# Fitting a nanobody to the RCK C-terminal domain of BT_1229

A site built mostly from β-strands, with nonpolar and charged side chains side by side, poses a problem of balance. Burying hydrocarbon is favorable, but any polar group that loses its water needs a new partner. Here the site belongs to the RCK C-terminal domain of BT_1229, an uncharacterized transporter from Bacteroides thetaiotaomicron, and the binder is a 126-residue nanobody. All structures are modeled, so read every effect on binding as a prediction, not a measurement.

Target sequence: EDLEIKEKDDANKTFIAAFQVHNPAIFNKSIKDIAQMSYPKFVISRLWRDGHVSIPTSDKVLKEGDRLLVITAEKNVLALTVLFGE

Starting nanobody: EVQLVESGGGLVQPGGSLRLSCAASGRTYFFFVMAWYRQAPGKGRELVAGIFIEGPTEYADSVKGRFTISRDNAKNTLYLQMNSLRPEDTAVYYCVAARRASTSDLRLREETFDYWGQGTLVTVSS

Backbone model:
Amino acid sequence: EDLEIKEKDDANKTFIAAFQVHNPAIFNKSIKDIAQMSYPKFVISRLWRDGHVSIPTSDKVLKEGDRLLVITAEKNVLALTVLFGE
Amino acid sequence: EVQLVESGGGLVQPGGSLRLSCAASGRTYFFFVMAWYRQAPGKGRELVAGIFIEGPTEYADSVKGRFTISRDNAKNTLYLQMNSLRPEDTAVYYCVAARRASTSDLRLREETFDYWGQGTLVTVSS
């Protein structure tokens, strides 16, 4: 499928990416507040904390060490790595 | 930096079983997908089995029903239970992982995986 080669060059491709919250700037902030301070758009589809997985609402407050599955455009992955701290 | 370290390889007779393990050492990264690749002598690398963080698995047709992949997300550990081994399963087996993947192309191709272990040799021979 040769069209797949062209799609590898598309920086707007939607990615699912795993992050762990380590940036102190976002500790104890809700997802809604973090999204307002962030240029890149993202959706957090899953949150793991203390061995439990959930689908967080925008009011959910993120804590250090939270593990996230995030849906975003490929071009935003680097910026979101900085935002979440990896 | 994370390092993936495989163990459990060795020599086994046809029809036998082996269990491969892979541990992530160093920084505790959260991996979206982990998998096993293998490379037989003189051949290219091929996907054996993959497992996504939420549980879905994929298997190469040649190993379905014989191999079982599993992972322990808390320990960042990946396993491959290999049963009914055949001589054609002889290969170096690599633990591989990725923190991200395109949602439009979840085929677990080599370029998906950013982290590769050093490999463990499995030999299936009389």
């Amino acid at each position: 499928e040769d069209l797949e080669i062209k799609e590898k060059d598309d920086a707007n491709k939607t990615f699912i990416a795993a992050f762990q919250v380590h940036n102190p700037a976002i500790f104890n902030k809700s997802i809604k507040d973090i999204a307002q301070m962030s240029y890149p758009k993202f959706v957090i589809s899953r949150l793991w904390r203390d061995g439990h997985v959930s689908i967080p609402t925008s009011d959910k407050v993120l804590k250090e060490g939270d593990r996230l599955l995030v849906i975003t455009a490929e071009k935003n992955v680097l910026a979101l790595t900085v935002l979440f701290g990896e | 930096e994370v390092q993936l370290v495989e163990s459990g390889g060795g020599l086994v007779q046809p029809g036998g079983s082996l269990r491969l393990s892979c541990a992530a050492s160093g920084r505790t990264y959260f991996f979206f997908v982990m998998a096993w690749y293998r490379q037989a002598p003189g051949k290219g690398r091929e996907l054996v089995a993959g497992i996504f963080i939420e549980g879905p698995t994929e298997y190469a047709d040649s190993v379905k029903g014989r191999f079982t992949i599993s992972r322990d997300n808390a320990k960042n550990t990946l396993y491959l239970q290999m049963n009914s081994l055949r001589p054609e399963d002889t290969a170096v087996y690599y633990c591989v992982a990725a923190r991200r993947a395109s949602t439009s192309d979840l085929r677990l191709r080599e370029e998906t995986f950013d982290y590769w272990g050093q490999g463990t040799l499995v030999t299936v021979s009389s």

Numbering runs sequentially along each chain, without an antibody scheme. Each mutant makes one replacement in the current lead, the best nanobody so far, which is initially the starting sequence.

## The CDR3 loop

The binder's Thr103 rests against target Thr14, Phe15 and Ile16, and hydrogen-bonds to the Thr14 backbone through both its own backbone and its hydroxyl. Which is predicted to bind more strongly, T103Y or the current lead?

Result: Neither; they look equivalent. Tyrosine keeps the backbone bond, loses the side-chain bond and lies against target Ile16 and Ile71. The new packing may offset what is lost.

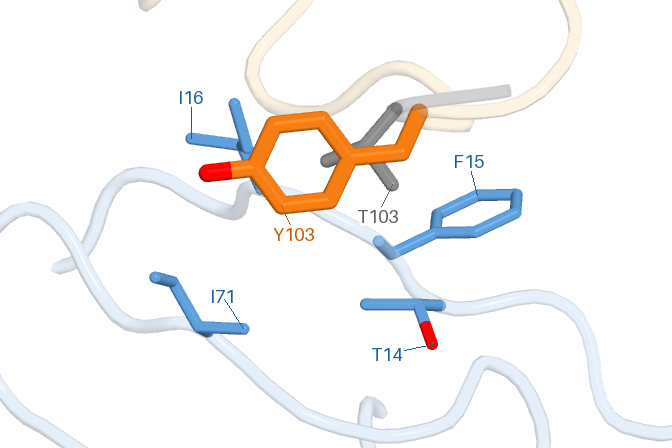
T103Y near target Thr14, Phe15, Ile16 and Ile71, with the old side chain gray, the new one orange and target residues blue. These views use one predicted model apiece and draw its polar contacts as dashes; only those that persist from model to model count as bonds in the text.

The binder's Arg109 has no persistent contact with the target. True or false: R109N changes predicted binding very little.

Result: True. Asparagine finds no steady partner either, which probably explains the indifference. Elsewhere, binder Glu54 stops packing against target Arg46, at no evident cost.

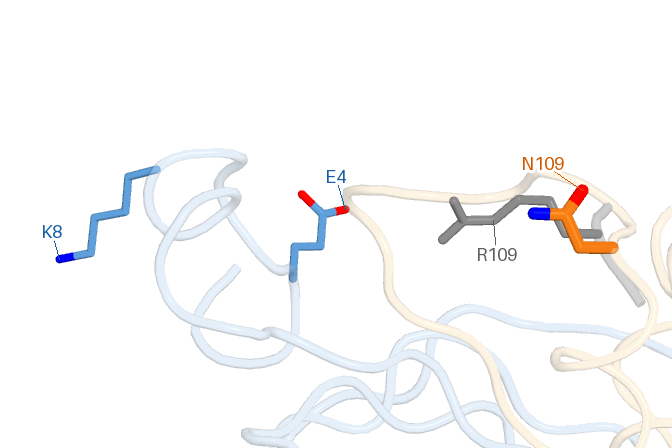
R109N, shown with target Glu4 and Lys8.

The binder's Ala101 shares a backbone hydrogen bond with target Ile16. Into which bin does the prediction sort A101L: stronger binder, weaker binder or no change?

Result: No change. Leucine preserves the bond, and its extra carbons find no new contact on the target.

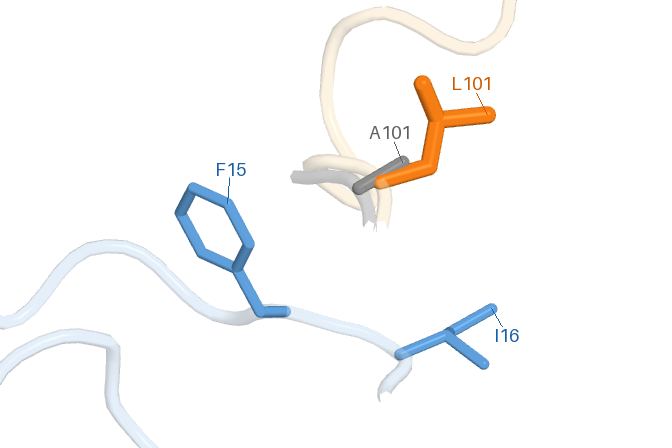
A101L beside target Phe15 and Ile16.

The binder's Arg100 lies against target Phe15, Ala17 and Val77. Does R100L cost anything in binding?

Result: No cost; predicted binding holds. Leucine reaches target Phe15 and Ala17 but not Val77, and binder Glu54 loses touch with target Leu69. Arginine seems to serve here mainly through its hydrocarbon stem, which leucine can imitate.

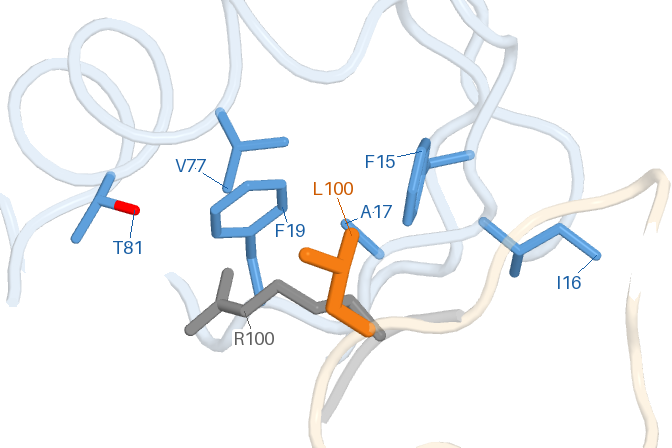
R100L among target Phe15, Ile16, Ala17, Phe19, Val77 and Thr81.

The binder's Arg99 pairs its backbone with that of target Ala18. Rank R99K against the current lead, still the starting design: which binds more strongly?

Result: The mutant is predicted to be stronger and becomes the current lead. Lysine retains the pairing and adds a hydrogen bond to the backbone of target Glu86, while binder Arg27 stops packing against that residue. The charge is unchanged, so the gain may come from how the shorter side chain positions its amine.

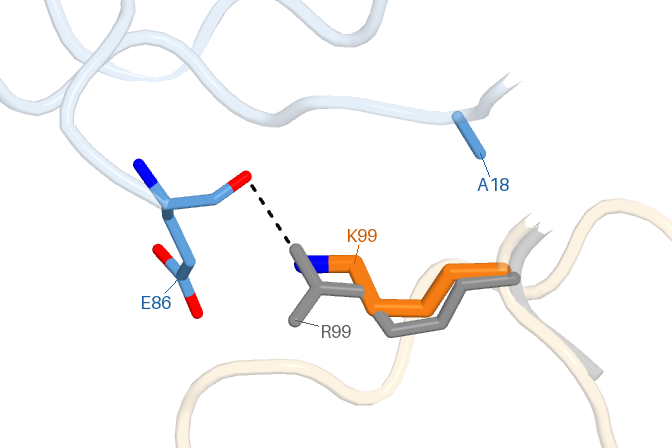
R99K with target Ala18 and Glu86.

## The patch around target Trp48, and the CDR3 flank

The binder's Glu54 forms a salt bridge with target Arg46 and presses against Arg46, Trp48 and Leu69. True or false: E54G changes binding very little.

Result: False; modeled binding deteriorates. Glycine makes no lasting contact with the target. Losing both the charge pair and the packing is the likely cause, though this mutant cannot separate the two.

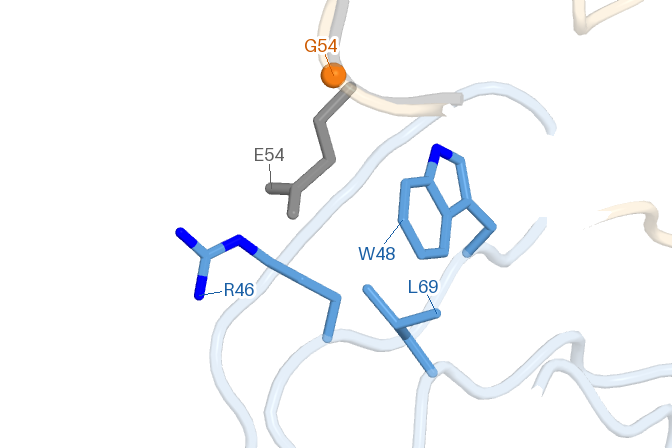
E54G beside target Arg46, Trp48 and Leu69.

The binder's Phe30, in CDR1, nestles among target Ala18, Trp48, Arg67 and Leu68. Where does F30R belong: stronger binder, weaker binder or no change?

Result: A far weaker binder, by prediction. The mutant has no reliable placement on the target, so its contacts are unknown. Plausibly, arginine is costly to bury where a nonpolar ring sat, especially beside the positive charge of target Arg67.

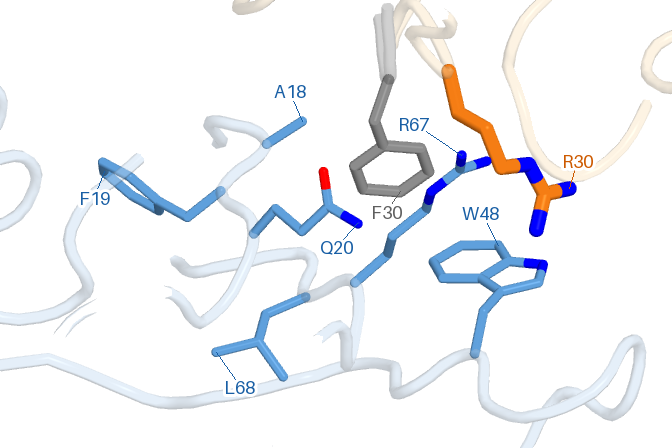
F30R with target Ala18, Phe19, Gln20, Trp48, Arg67 and Leu68.

The binder's Ser104, in CDR3, has no steady partner on the target. Does S104P cost any binding?

Result: Yes, predicted binding drops. Proline only grazes target Thr14, so the contacts do not explain the loss. Its ring restricts the backbone and might strain the neighboring stretch of CDR3.

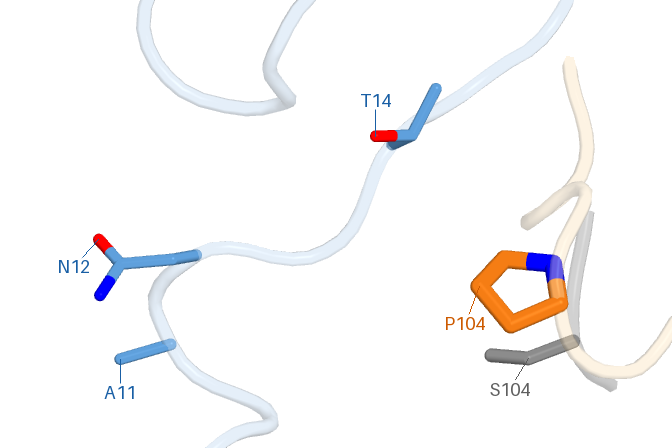
S104P near target Ala11, Asn12 and Thr14.

Return to binder Glu54, paired with target Arg46 and resting against Trp48 and Leu69. Which binds more strongly, E54R or the current lead?

Result: The current lead, by a wide predicted margin. No trustworthy bound arrangement emerges for the mutant. Reversing the charge probably turns attraction to target Arg46 into repulsion, which would explain a larger loss than with glycine.

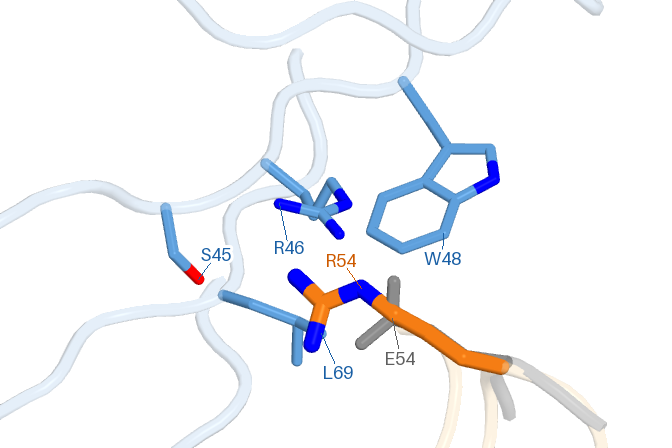
E54R, laid onto the current lead's pose, with target Ser45, Arg46, Trp48 and Leu69.

## CDR3 along the target strand

The binder's Ala101 meets the target only through its backbone bond to Ile16. True or false: A101M changes binding very little.

Result: False; computed binding improves, and Met101 joins Lys99 in the current lead. Methionine keeps the same bond and gains no steady contact, leaving the improvement unexplained. Its flexible, unbranched chain may settle more easily than leucine's, although leucine was tested before Lys99 was present.

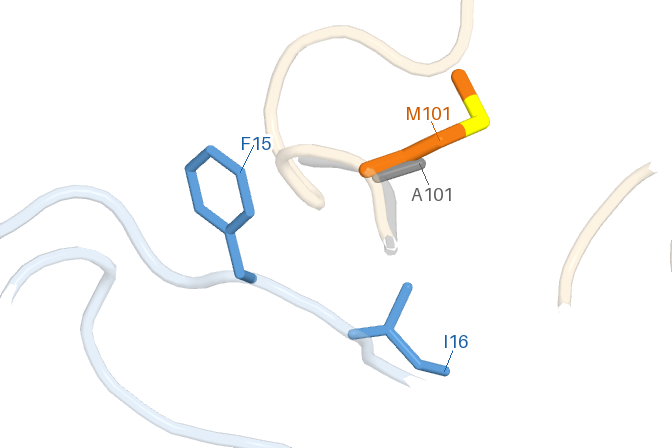
A101M beside target Phe15 and Ile16.

The binder's Met101 now holds that backbone bond to target Ile16. Is M101I a stronger binder, a weaker binder or unchanged?

Result: A much weaker binder in the prediction. The bond survives, so the contacts again offer no explanation. Isoleucine usually suits strands, but its branch next to the backbone may crowd this particular spot.

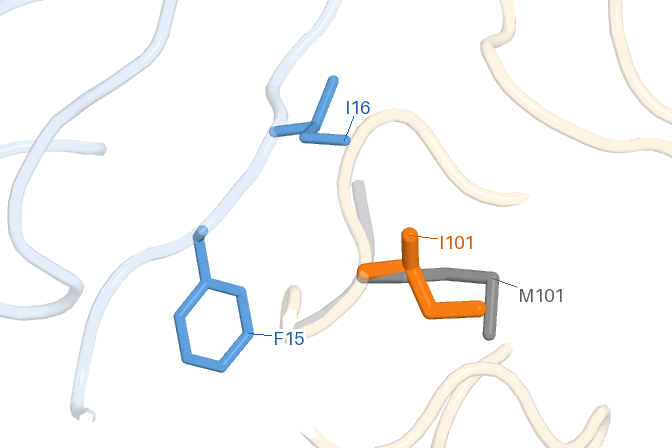
M101I beside target Phe15 and Ile16.

The binder's Lys99 is hydrogen-bonded, backbone to backbone, to target Ala18. Does K99L cost anything?

Result: Yes, binding is expected to weaken. Leucine keeps that bond, but binder Phe30 loses contact with target Leu68. Unlike lysine or arginine, leucine offers no positive charge near target Glu86, which may contribute.

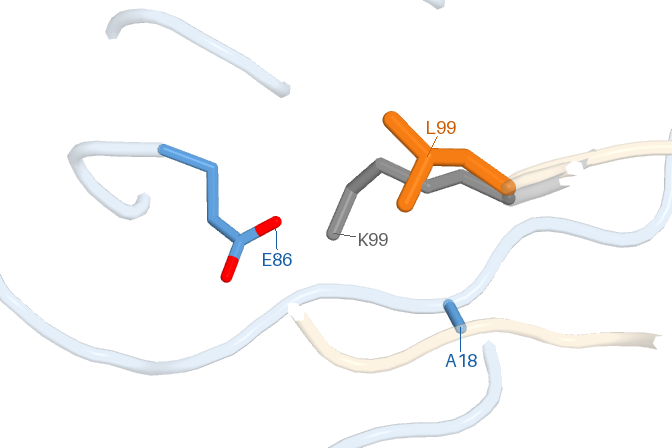
K99L with target Ala18 and Glu86.

## The nonpolar residues of CDR1 and CDR2

The binder's Phe31 only brushes target Ala18. Rank F31L against the current lead: which binds more strongly?

Result: The current lead has the stronger predicted binding. Leucine's contact with target Ala18 is just as marginal, so direct contacts do not account for the difference. The ring may help support the shape of CDR1.

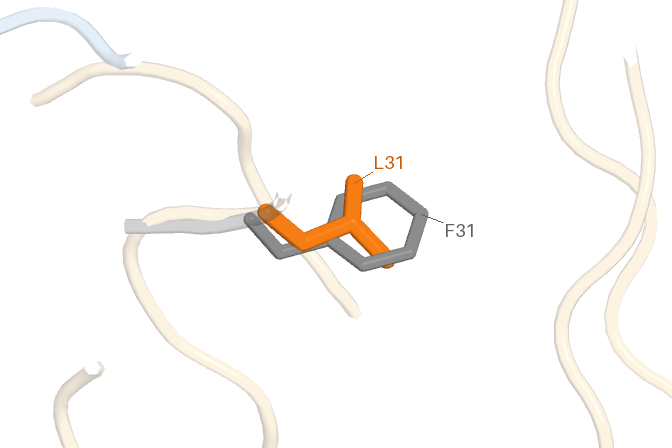
F31L, with no target residue close enough to be drawn.

The ring of binder Phe30 sits against target Ala18, Trp48, Arg67 and Leu68. True or false: F30Y, which adds a hydroxyl, changes binding very little.

Result: False; predicted binding deteriorates sharply. Tyrosine keeps target Ala18 and Arg67, exchanges Trp48 and Leu68 for Phe19, and makes a backbone hydrogen bond to target Glu86. Elsewhere, binder Lys99 meets target Phe19, binder Arg100 forms a salt bridge with target Glu74, and binder Glu54 stops packing against target Arg46. The hydroxyl probably fits poorly in the original niche and shifts the interface, at a cost the new contacts cannot repay.

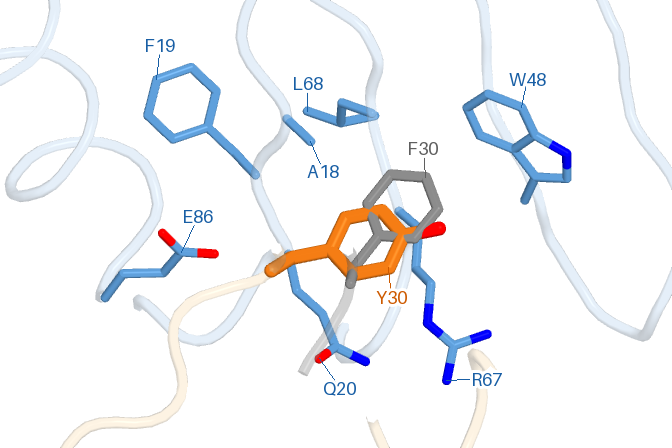
F30Y among target Ala18, Phe19, Gln20, Trp48, Arg67, Leu68 and Glu86.

The binder's Ile53, in CDR2, leans on target Trp48 and Leu69. Which bin takes I53V: stronger binder, weaker binder or no change?

Result: Stronger binder, as modeled, and Val53 is carried forward with Lys99 and Met101. Valine touches the same target residues with one carbon fewer. The contacts give no reason for the gain, but the smaller side chain may let the surfaces meet with less strain.

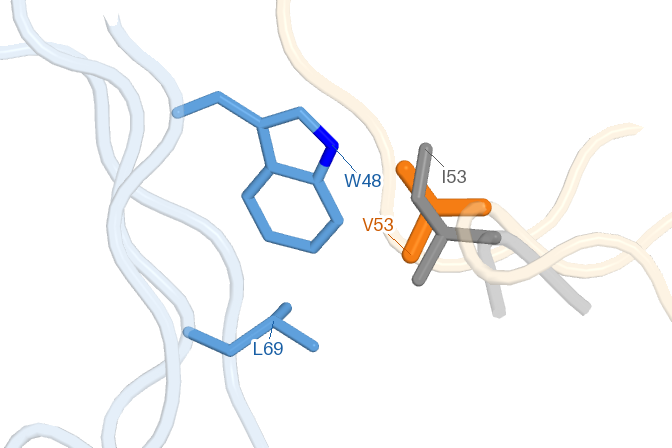
I53V beside target Trp48 and Leu69.

## Around target Ile16

The binder's Met101 still pairs its backbone with target Ile16. Does M101G cost any binding?

Result: Yes, a great deal of predicted binding is lost. Glycine keeps the bond, but binder Glu54 parts from target Trp48, and binder Thr103 from target Phe15. Glycine's backbone freedom may loosen CDR3, with effects that spread across the interface.

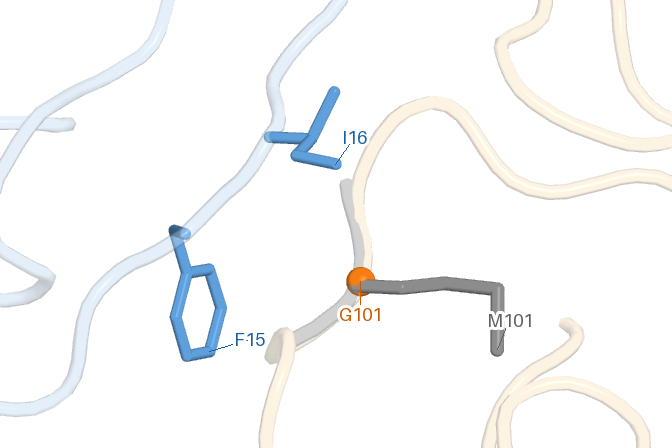
M101G beside target Phe15 and Ile16.

The binder's Thr103 hydrogen-bonds to the backbone of target Thr14 and touches Thr14, Phe15 and Ile16. Which binds more strongly, T103L or the current lead?

Result: Neither; the predictions are about level, and threonine stays. Leucine keeps the backbone pairing and the packing against target Thr14 and Ile16, but gives up Phe15 and the hydroxyl's bond. Binder Arg27 gains a salt bridge with target Glu86. Together with the tyrosine mutant, this suggests that the backbone matters more here than the side chain.

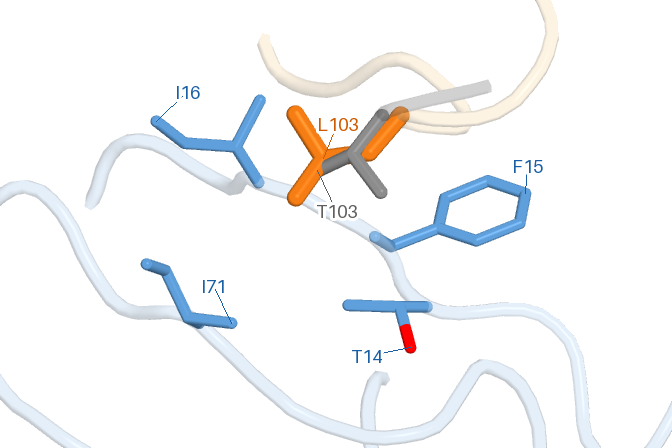
T103L near target Thr14, Phe15, Ile16 and Ile71.

The binder's Phe32, in CDR1, covers target Ile16 and Leu69. True or false: F32M changes binding very little.

Result: False; computed binding weakens. Methionine reaches the same residues, so the loss is not a matter of missing partners. A broad, rigid ring may cover this nonpolar surface better than a thin, flexible chain.

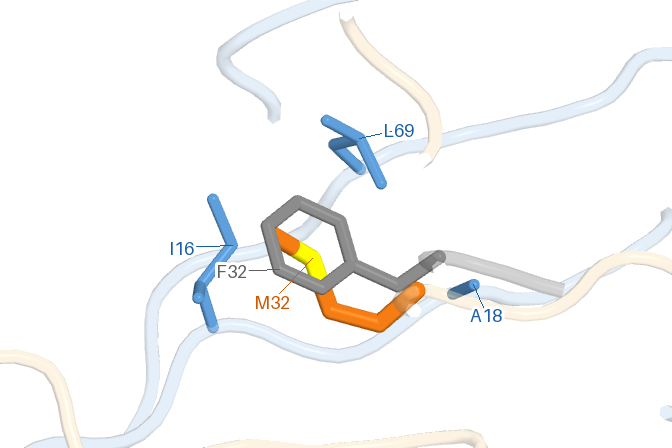
F32M with target Ile16, Ala18 and Leu69.

## The whole interface

The best design of the series is I53V/R99K/A101M. It is predicted to bind far better than the start, and its interface is modeled with confidence.

Final nanobody: EVQLVESGGGLVQPGGSLRLSCAASGRTYFFFVMAWYRQAPGKGRELVAGIFVEGPTEYADSVKGRFTISRDNAKNTLYLQMNSLRPEDTAVYYCVAAKRMSTSDLRLREETFDYWGQGTLVTVSS

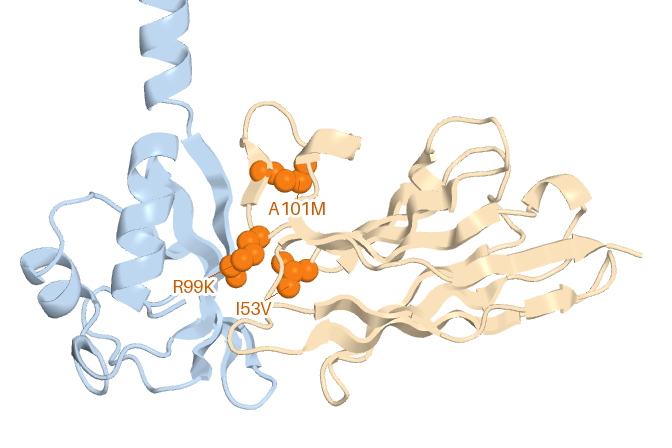
The final complex, with the target pale blue, the binder pale orange and the side chains of I53V/R99K/A101M as orange spheres.

The predictions favor a binder whose CDR3 runs along the target strand, with backbone hydrogen bonds from binder positions 99, 101 and 103 to target Ala18, Ile16 and Thr14, respectively. Lysine is preferred at 99, where the final model shows a salt bridge to target Glu86. Methionine is the best residue tried at 101, for reasons the contacts leave open. Binder positions 100, 103 and 109 tolerate the replacements tested.

Beside that strand, the predictions favor closely fitted nonpolar side chains: binder Phe30 among target Ala18, Trp48, Arg67 and Leu68, binder Phe32 over target Ile16 and Leu69, and a compact binder Val53 against target Trp48 and Leu69. They also favor glutamate at binder position 54, facing target Arg46, and phenylalanine at 31 despite its scant contact.

The largest predicted penalties in the binder come from arginine or tyrosine at 30, arginine at 54, and isoleucine or glycine at 101. Leucine at 31 or 99, methionine at 32, glycine at 54 and proline at 104 are also disfavored.